Q: The target is the Activator of Hsp90 ATPase homologue 1/2-like C-terminal domain-containing protein from Paracoccus.

Target sequence: MPATNTTTEGNDLVITRRIDAAPKAVWAALTQPEQLSRWFAPRPWRVTAAVVEPQPGGAFDIRMEGPDGAAEDCAADAEGEAGGCVLVAEPPRRLVWTDALSARFRPARSPFMTAELTLVPEAGGTRLTARVLHASAEDRDRHAAMGFAEGWSATFAQLAELVE

Starting minibinder: SRNINFRKLTLEEVKEILDEITEEFKDDERLQGIVHLVSLAVNQAARGEELAYLRRALRSLYRMAERKRQ

Modelled complex:
Amino acid sequence: MPATNTTTEGNDLVITRRIDAAPKAVWAALTQPEQLSRWFAPRPWRVTAAVVEPQPGGAFDIRMEGPDGAAEDCAADAEGEAGGCVLVAEPPRRLVWTDALSARFRPARSPFMTAELTLVPEAGGTRLTARVLHASAEDRDRHAAMGFAEGWSATFAQLAELVE
Amino acid sequence: SRNINFRKLTLEEVKEILDEITEEFKDDERLQGIVHLVSLAVNQAARGEELAYLRRALRSLYRMAERKRQ
Repeated sequence: MPATNTTTEGNDLVITRRIDAAPKAVWAALTQPEQLSRWFAPRPWRVTAAVVEPQPGGAFDIRMEGPDGAAEDCAADAEGEAGGCVLVAEPPRRLVWTDALSARFRPARSPFMTAELTLVPEAGGTRLTARVLHASAEDRDRHAAMGFAEGWSATFAQLAELVE
Repeated sequence: SRNINFRKLTLEEVKEILDEITEEFKDDERLQGIVHLVSLAVNQAARGEELAYLRRALRSLYRMAERKRQ
């Protein structure tokens, strides 16, 4: 039975799961592009490019493609910069990134969310929580209807598989 | 199964197909996780992102859905 809970708190969607690995190991999986690439895309989607610079103003730009994508895919065709920006990196416990900015705090055209990931030590493992902030209840409800719980649950399970 | 020309889909048509898959496979947690990924790409298209990426992502999801129907 999965240890994943999803709740609503104000305009935020919150999902939490226990991971049977120390916070340092989970932190590495979140912040090292080679590790992140192995779990961040729900299978059979694949990460095709990952830039993670875990400091304020750093890039958080993860590109994914489904099984029918060509080799020249999203990354090669991305003339309009589509990425996020790290706001907080407090290893090994807290990572915050947003799509409201691109790297070096450059304003984005249409912000949607800010994600806060916290890693709290829990009985030899980690309580991993994603808190996703929205500008309005309408955006929150739209995100929830888009399979938020299922998407994060799937990738958190893949993260657990990688580090446990 | 339908013969969809994914290269010609409008954003509205993409949303319609995505909604159909979402409802048809509402209880399939794995497919709903992929629906989440593709739905985020719809937001990118509305934010001025390239429609070509969205069409490819939807095609992959639709083929997954077709295999589930069999």

A: All structures and binding outcomes here are computed predictions, with no measurements behind them.

Q: The first step puts lysine in place of the binder's Thr22, a helix 1 residue with no steady target contact. Is that predicted to strengthen or weaken binding?

A: It is predicted to strengthen it, and this variant becomes the reference, the design that further substitutions build on. Lys22 hydrogen-bonds to the backbone of target Ala145, probably thanks to its longer reach, although binder Leu40 loses contact with target Met146.

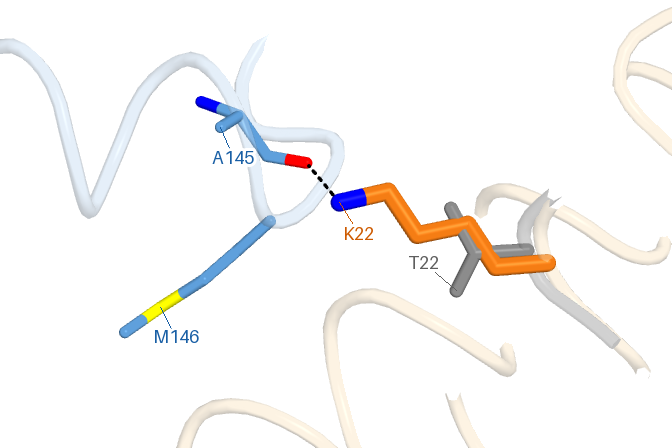
Lysine (orange) in place of Thr22 (gray), with target Ala145 and Met146 in blue. Only one of the repeated predictions is pictured each time, with dashes for its possible hydrogen bonds; some don't hold up in repeat predictions, and the text doesn't count them.

Q: Leu37, in helix 2, rests against target Pro42, Trp45 and Met64. Does phenylalanine in its place help or hurt?

A: It hurts predicted binding. The ring keeps the other two contacts but loses Trp45, suggesting that branched leucine fits this hydrophobic patch better.

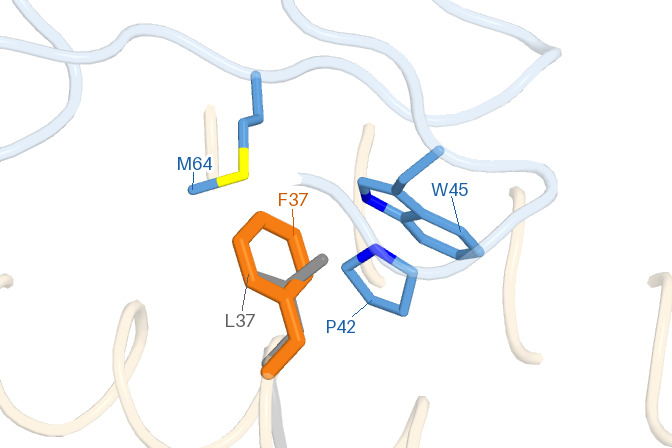
Phenylalanine in place of Leu37, with target Pro42, Trp45 and Met64.

Q: Loop residue Gly48 grazes target Arg109. What does histidine in its place mean for engagement?

A: Probably no change, so the reference stays. His48 finds no lasting partner on the target.

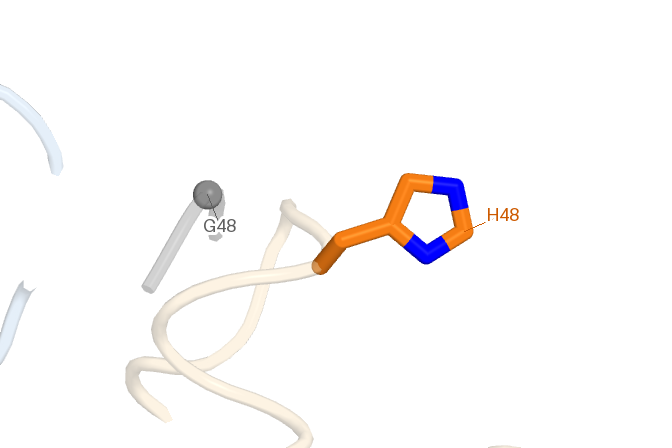
Histidine in place of Gly48, with the old binder laid onto the new pose.

Q: Arg59, in helix 3, hydrogen-bonds to the backbone of target Asp68. Does tryptophan in its place outperform the reference?

A: No, it is predicted to underperform badly, and the binder cannot be placed reliably. A bulky, rigid ring may suit this acidic loop poorly compared with flexible, positive arginine.

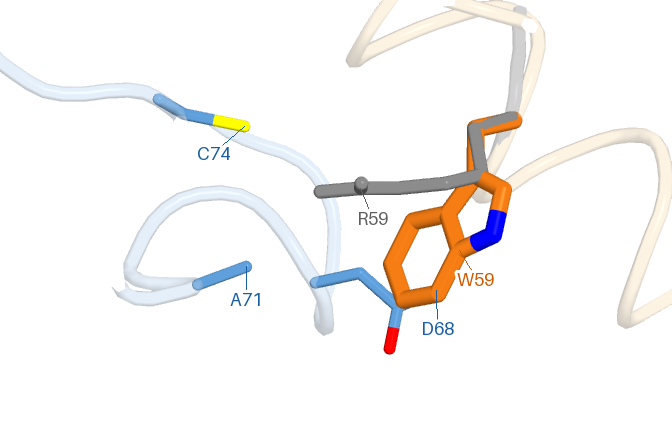
Tryptophan in place of Arg59, laid onto the earlier pose, with target Asp68, Ala71 and Cys74.

Q: How does binding shift, if at all, with proline in place of Glu50, a binder loop residue without a steady target partner?

A: Predicted binding shifts upward, making this the reference. Pro50 has no steady partner either, so contacts don't explain it. Removing a negative charge near target Asp77 and Glu79 may help.

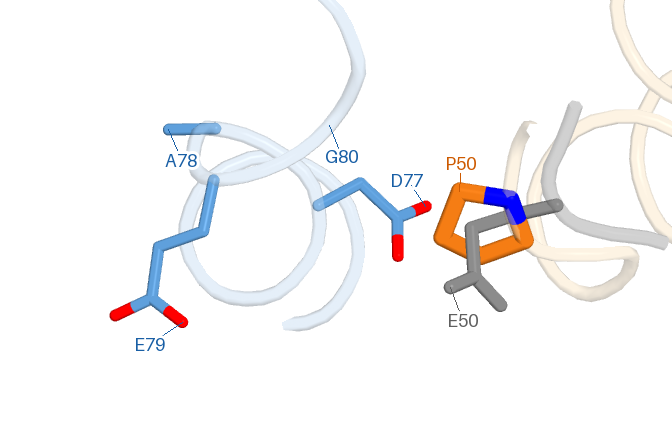
Proline in place of Glu50, with target Asp77, Ala78, Glu79 and Gly80.

Q: Next come asparagine in place of Ser39, which lies against target Met146, and phenylalanine in place of Leu61, which brushes target Trp45. Stronger or weaker?

A: Far weaker in the prediction, with no dependable bound structure. Either larger side chain could crowd its surroundings, but their effects cannot be separated.

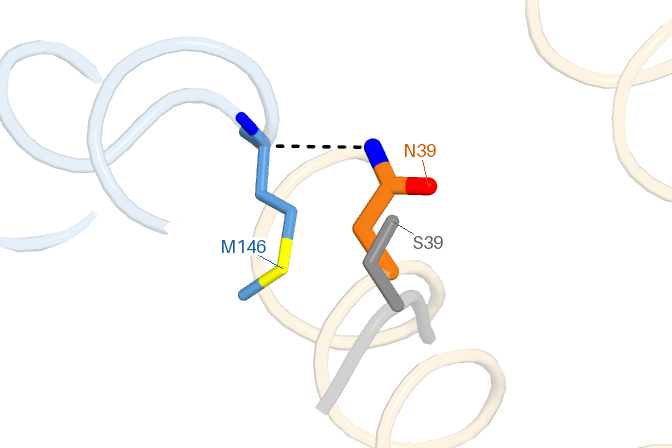
Asparagine in place of Ser39, with target Met146.

Q: Does serine in place of the binder's Pro50, which holds no target contact, help or hurt?

A: Neither, as modelled, and proline stays. Serine also makes no steady contact, which suggests that losing glutamate matters more here than proline's rigidity.

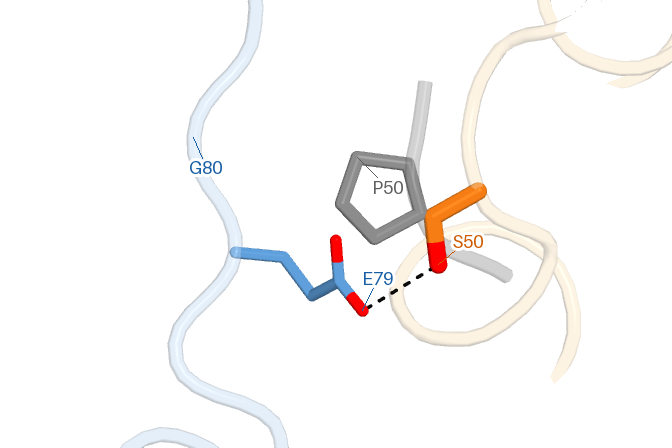
Serine in place of Pro50, with target Glu79 and Gly80.

Q: What follows from aspartate in place of Arg30, which skims target Arg43 and Pro44, plus threonine in place of Ser39, beside target Met146?

A: Probably much weaker engagement, with the binder's placement uncertain. Both pairs that enlarge Ser39 fare badly, hinting at limited room there, though neither isolates it.

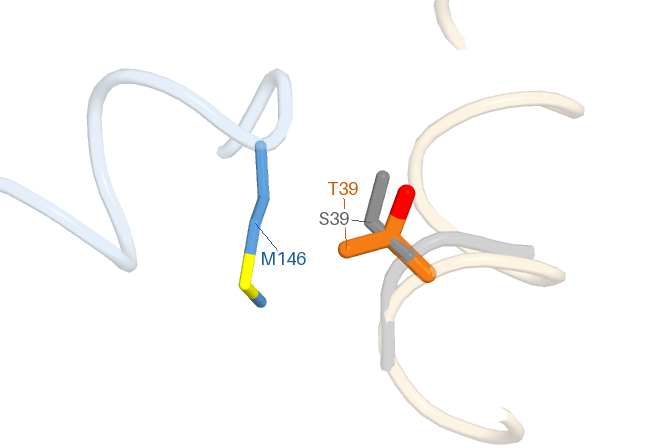
Threonine in place of Ser39, with target Met146.

Q: In helix 2, Glu29 lightly touches target Glu150, while Gly33 grazes target Pro42, Glu150 and Gly151. Does proline in place of Glu29, with arginine in place of Gly33, beat the reference?

A: No, it is predicted to fall far short, and no trustworthy complex emerges. Arginine may be too large for that spot, or proline may disturb the backbone.

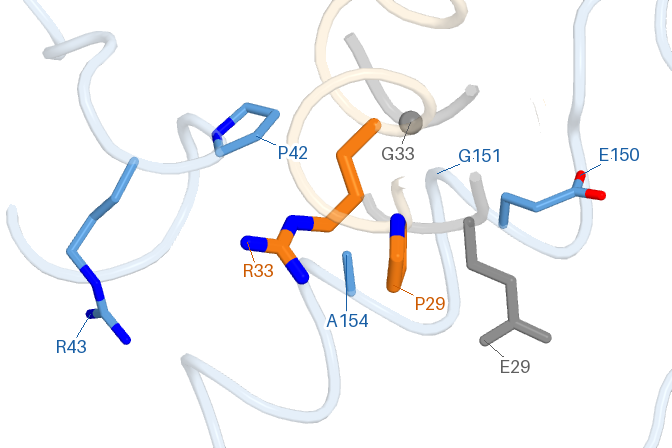
Arginine in place of Gly33 and proline in place of Glu29, with target Pro42, Glu150 and Gly151.

Q: Tyr53, in helix 3, contacts target Met64 and Glu65 and hydrogen-bonds to that methionine's backbone. How does binding shift with phenylalanine in its place?

A: It shifts downward in the prediction. Phe53 only brushes those residues, so the hydroxyl probably anchors the ring. New contacts from binder Leu40 to target His143 and binder Asn43 to target Phe112 don't compensate.

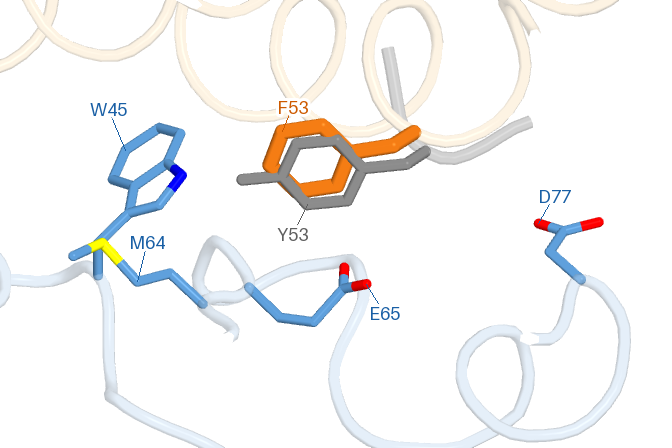
Phenylalanine in place of Tyr53, with target Trp45, Met64, Glu65 and Asp77.

Q: Consider lysine in place of Glu29, near target Glu150, and arginine in place of Ile34, which sits on target Pro42 and Trp45. Do they strengthen or weaken binding?

A: They are predicted to weaken it greatly, leaving the bound arrangement unresolved. Burying a charge in the hydrophobic patch is a plausible cause, though Lys29 may contribute.

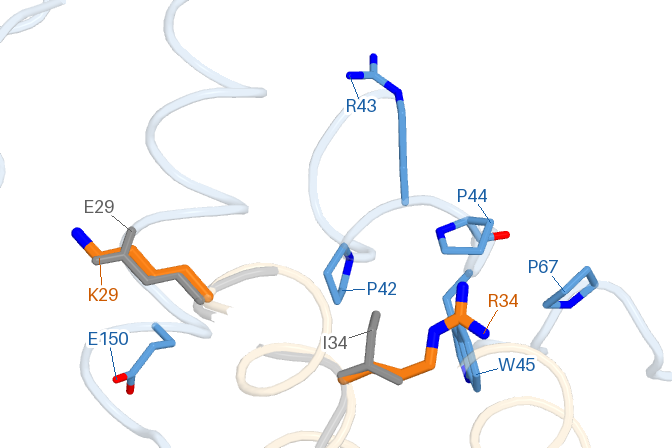
Arginine in place of Ile34 and lysine in place of Glu29, laid onto the earlier pose, with target Pro42, Trp45 and Glu150.

Q: Arg63, in helix 3, lies along target Asp68 and forms a salt bridge with it. Does tyrosine in its place help or hurt?

A: It hurts predicted binding severely. The binder has no reliable placement, probably because neutral tyrosine cannot replace the charge pairing.

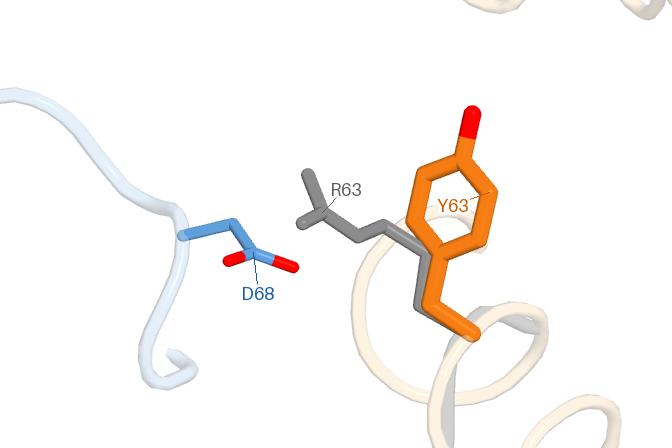
Tyrosine in place of Arg63, laid onto the earlier pose, with target Asp68.

Q: What is expected from alanine in place of Val38, a helix 2 residue that only just reaches target Trp45?

A: Probably far weaker engagement, with no convincing complex. So slight a contact doesn't explain that; valine may instead support the binder's own fold.

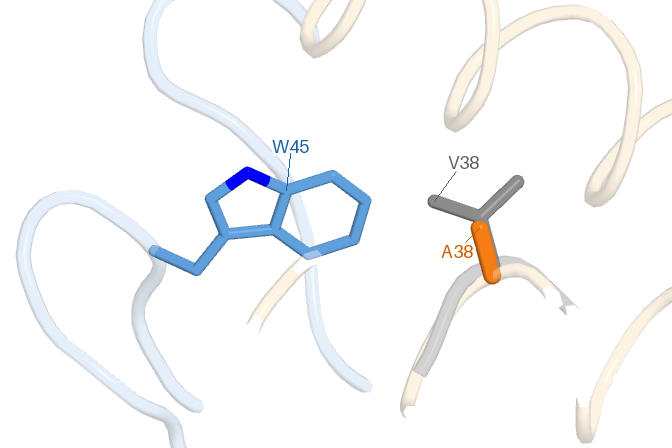
Alanine in place of Val38, with target Trp45.

Q: Does alanine in place of Arg59, the residue bonded to the backbone of target Asp68, outperform the reference?

A: No, it is predicted to underperform, though less severely than tryptophan. Ala59 makes no steady contact. Losing arginine's reach and charge seems costly, and adding bulk costlier.

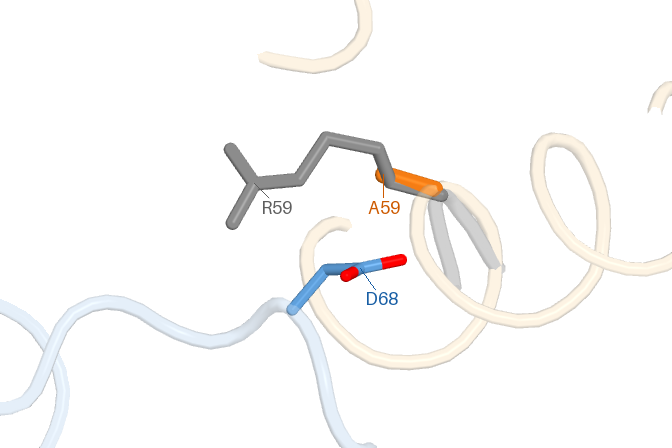
Alanine in place of Arg59, with target Asp68.

Q: His36, in helix 2, hydrogen-bonds to target His143, shares a backbone bond with Met146, and nestles against Met146, Gly147, Phe148 and Gly151. How does binding shift with tyrosine in its place?

A: Computed binding shifts upward, and this becomes the reference. Tyr36 loses the backbone bond but keeps those neighbours, and it both touches and hydrogen-bonds to target His143 and Trp152. The longer aromatic side chain seems to fill this pocket better.

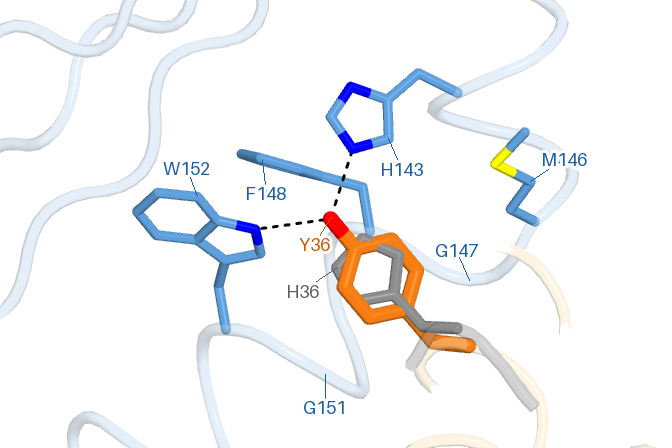
Tyrosine in place of His36, with target His143, Met146, Phe148 and Trp152.

Q: Further along helix 2, Asn43 hydrogen-bonds to target Arg142 and touches Met146, while binder Gln44 has no steady partner. Do tyrosine in place of Asn43 and lysine in place of Gln44 strengthen or weaken binding?

A: They are predicted to strengthen it, and both are kept. Tyr43 lies against target Phe112, Arg142 and Met146 and bonds to the Pro111 backbone, which binder Arg47 releases. Lys44 forms a salt bridge with target Asp99 and bonds to the Ser110 backbone. Binder Leu40 also gains contact with target Phe112. Aromatic packing, charge pairing or both could be responsible.

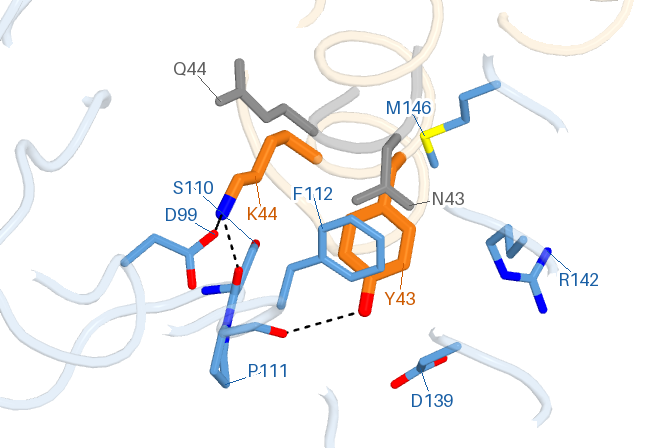
Tyrosine in place of Asn43 and lysine in place of Gln44, with target Asp99, Ser110, Pro111, Phe112 and Arg142.

Q: Ala52, in helix 3, leans on target Asp77. Does serine in its place help or hurt?

A: Neither in the prediction, so alanine stays. Ser52 hydrogen-bonds to Asp77, perhaps merely replacing bonds to water.

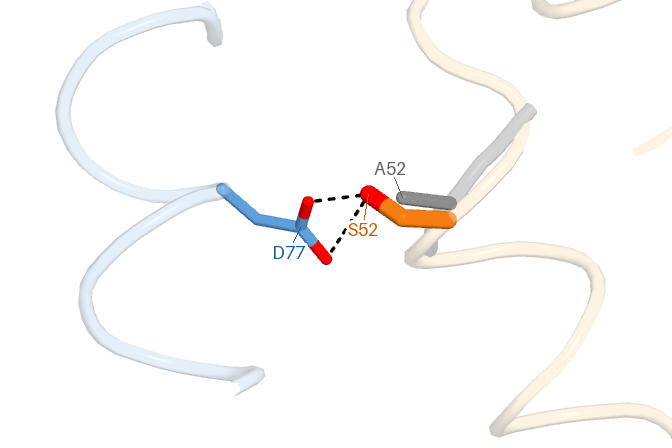
Serine in place of Ala52, with target Asp77.

Q: What follows from proline in place of Gly33, which skims target Pro42, Glu150 and Gly151, plus glutamate in place of Ala46, which lacks a steady contact?

A: Probably stronger engagement, and both join the reference. Pro33 fits against target Pro42, Gly151 and Ala154, plausibly because it is compact and tolerated early in a helix. Glu46 forms a salt bridge with target Arg142. Either could drive the gain, which comes despite binder Lys22 and Arg59 losing their bonds to the target backbone.

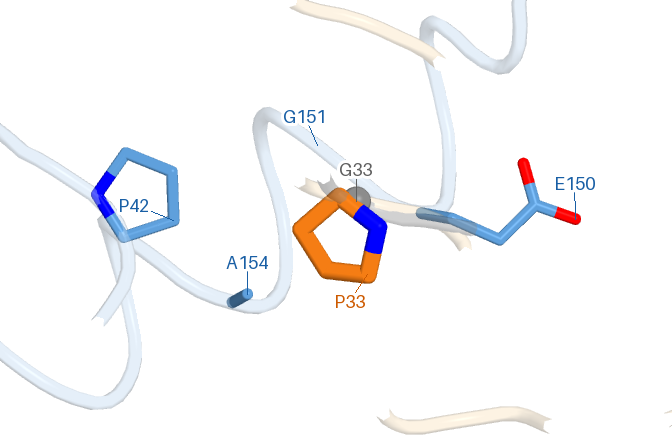
Proline in place of Gly33, with target Pro42, Glu150, Gly151 and Ala154.

Q: Which design ranks highest overall?

A: The one carrying Lys22, Pro33, Tyr36, Tyr43, Lys44, Glu46 and Pro50, which is predicted to bind far better than the start.

Its sequence: SRNINFRKLTLEEVKEILDEIKEEFKDDERLQPIVYLVSLAVYKAERGEPLAYLRRALRSLYRMAERKRQ

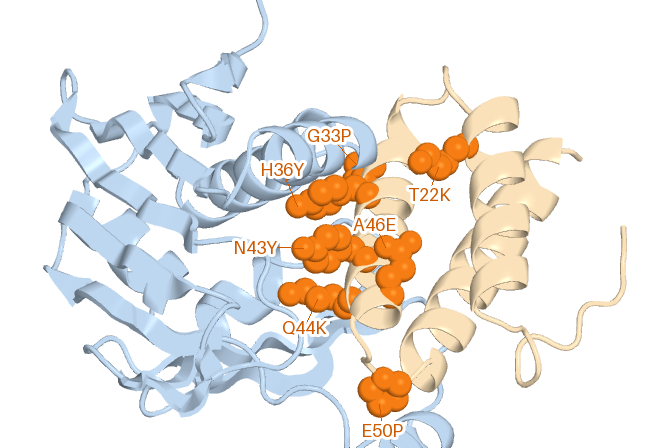
The final complex, with the target pale blue, the binder pale orange and side chains that differ from the start as orange spheres.

Q: What does this target want from a binder?

A: On helix 2, the predictions favor aliphatic Ile34 and Leu37 against target Pro42 and Trp45, and tyrosine at 36 reaching target His143 and Trp152. They also favor two pairs: aromatic Tyr43 with positive Lys44, facing target Phe112 and Asp99, and compact Pro33 with negative Glu46, facing target Pro42 and Arg142.

On helix 3, they favor Tyr53 with its hydroxyl, and arginines at 59 and 63 by target Asp68. Binder Arg56 pairs with target Glu65 and Asp77, and binder Met64 covers target Pro44 and Trp45, though neither is varied. Elsewhere, lysine is preferred at 22 and an uncharged residue at 50.

The predictions argue against aromatic rings at 37, 59 and 63 and against shrinking Val38. Less certainly, since the evidence comes from paired substitutions, they disfavor enlarging Ser39 or placing arginine at 33 or 34.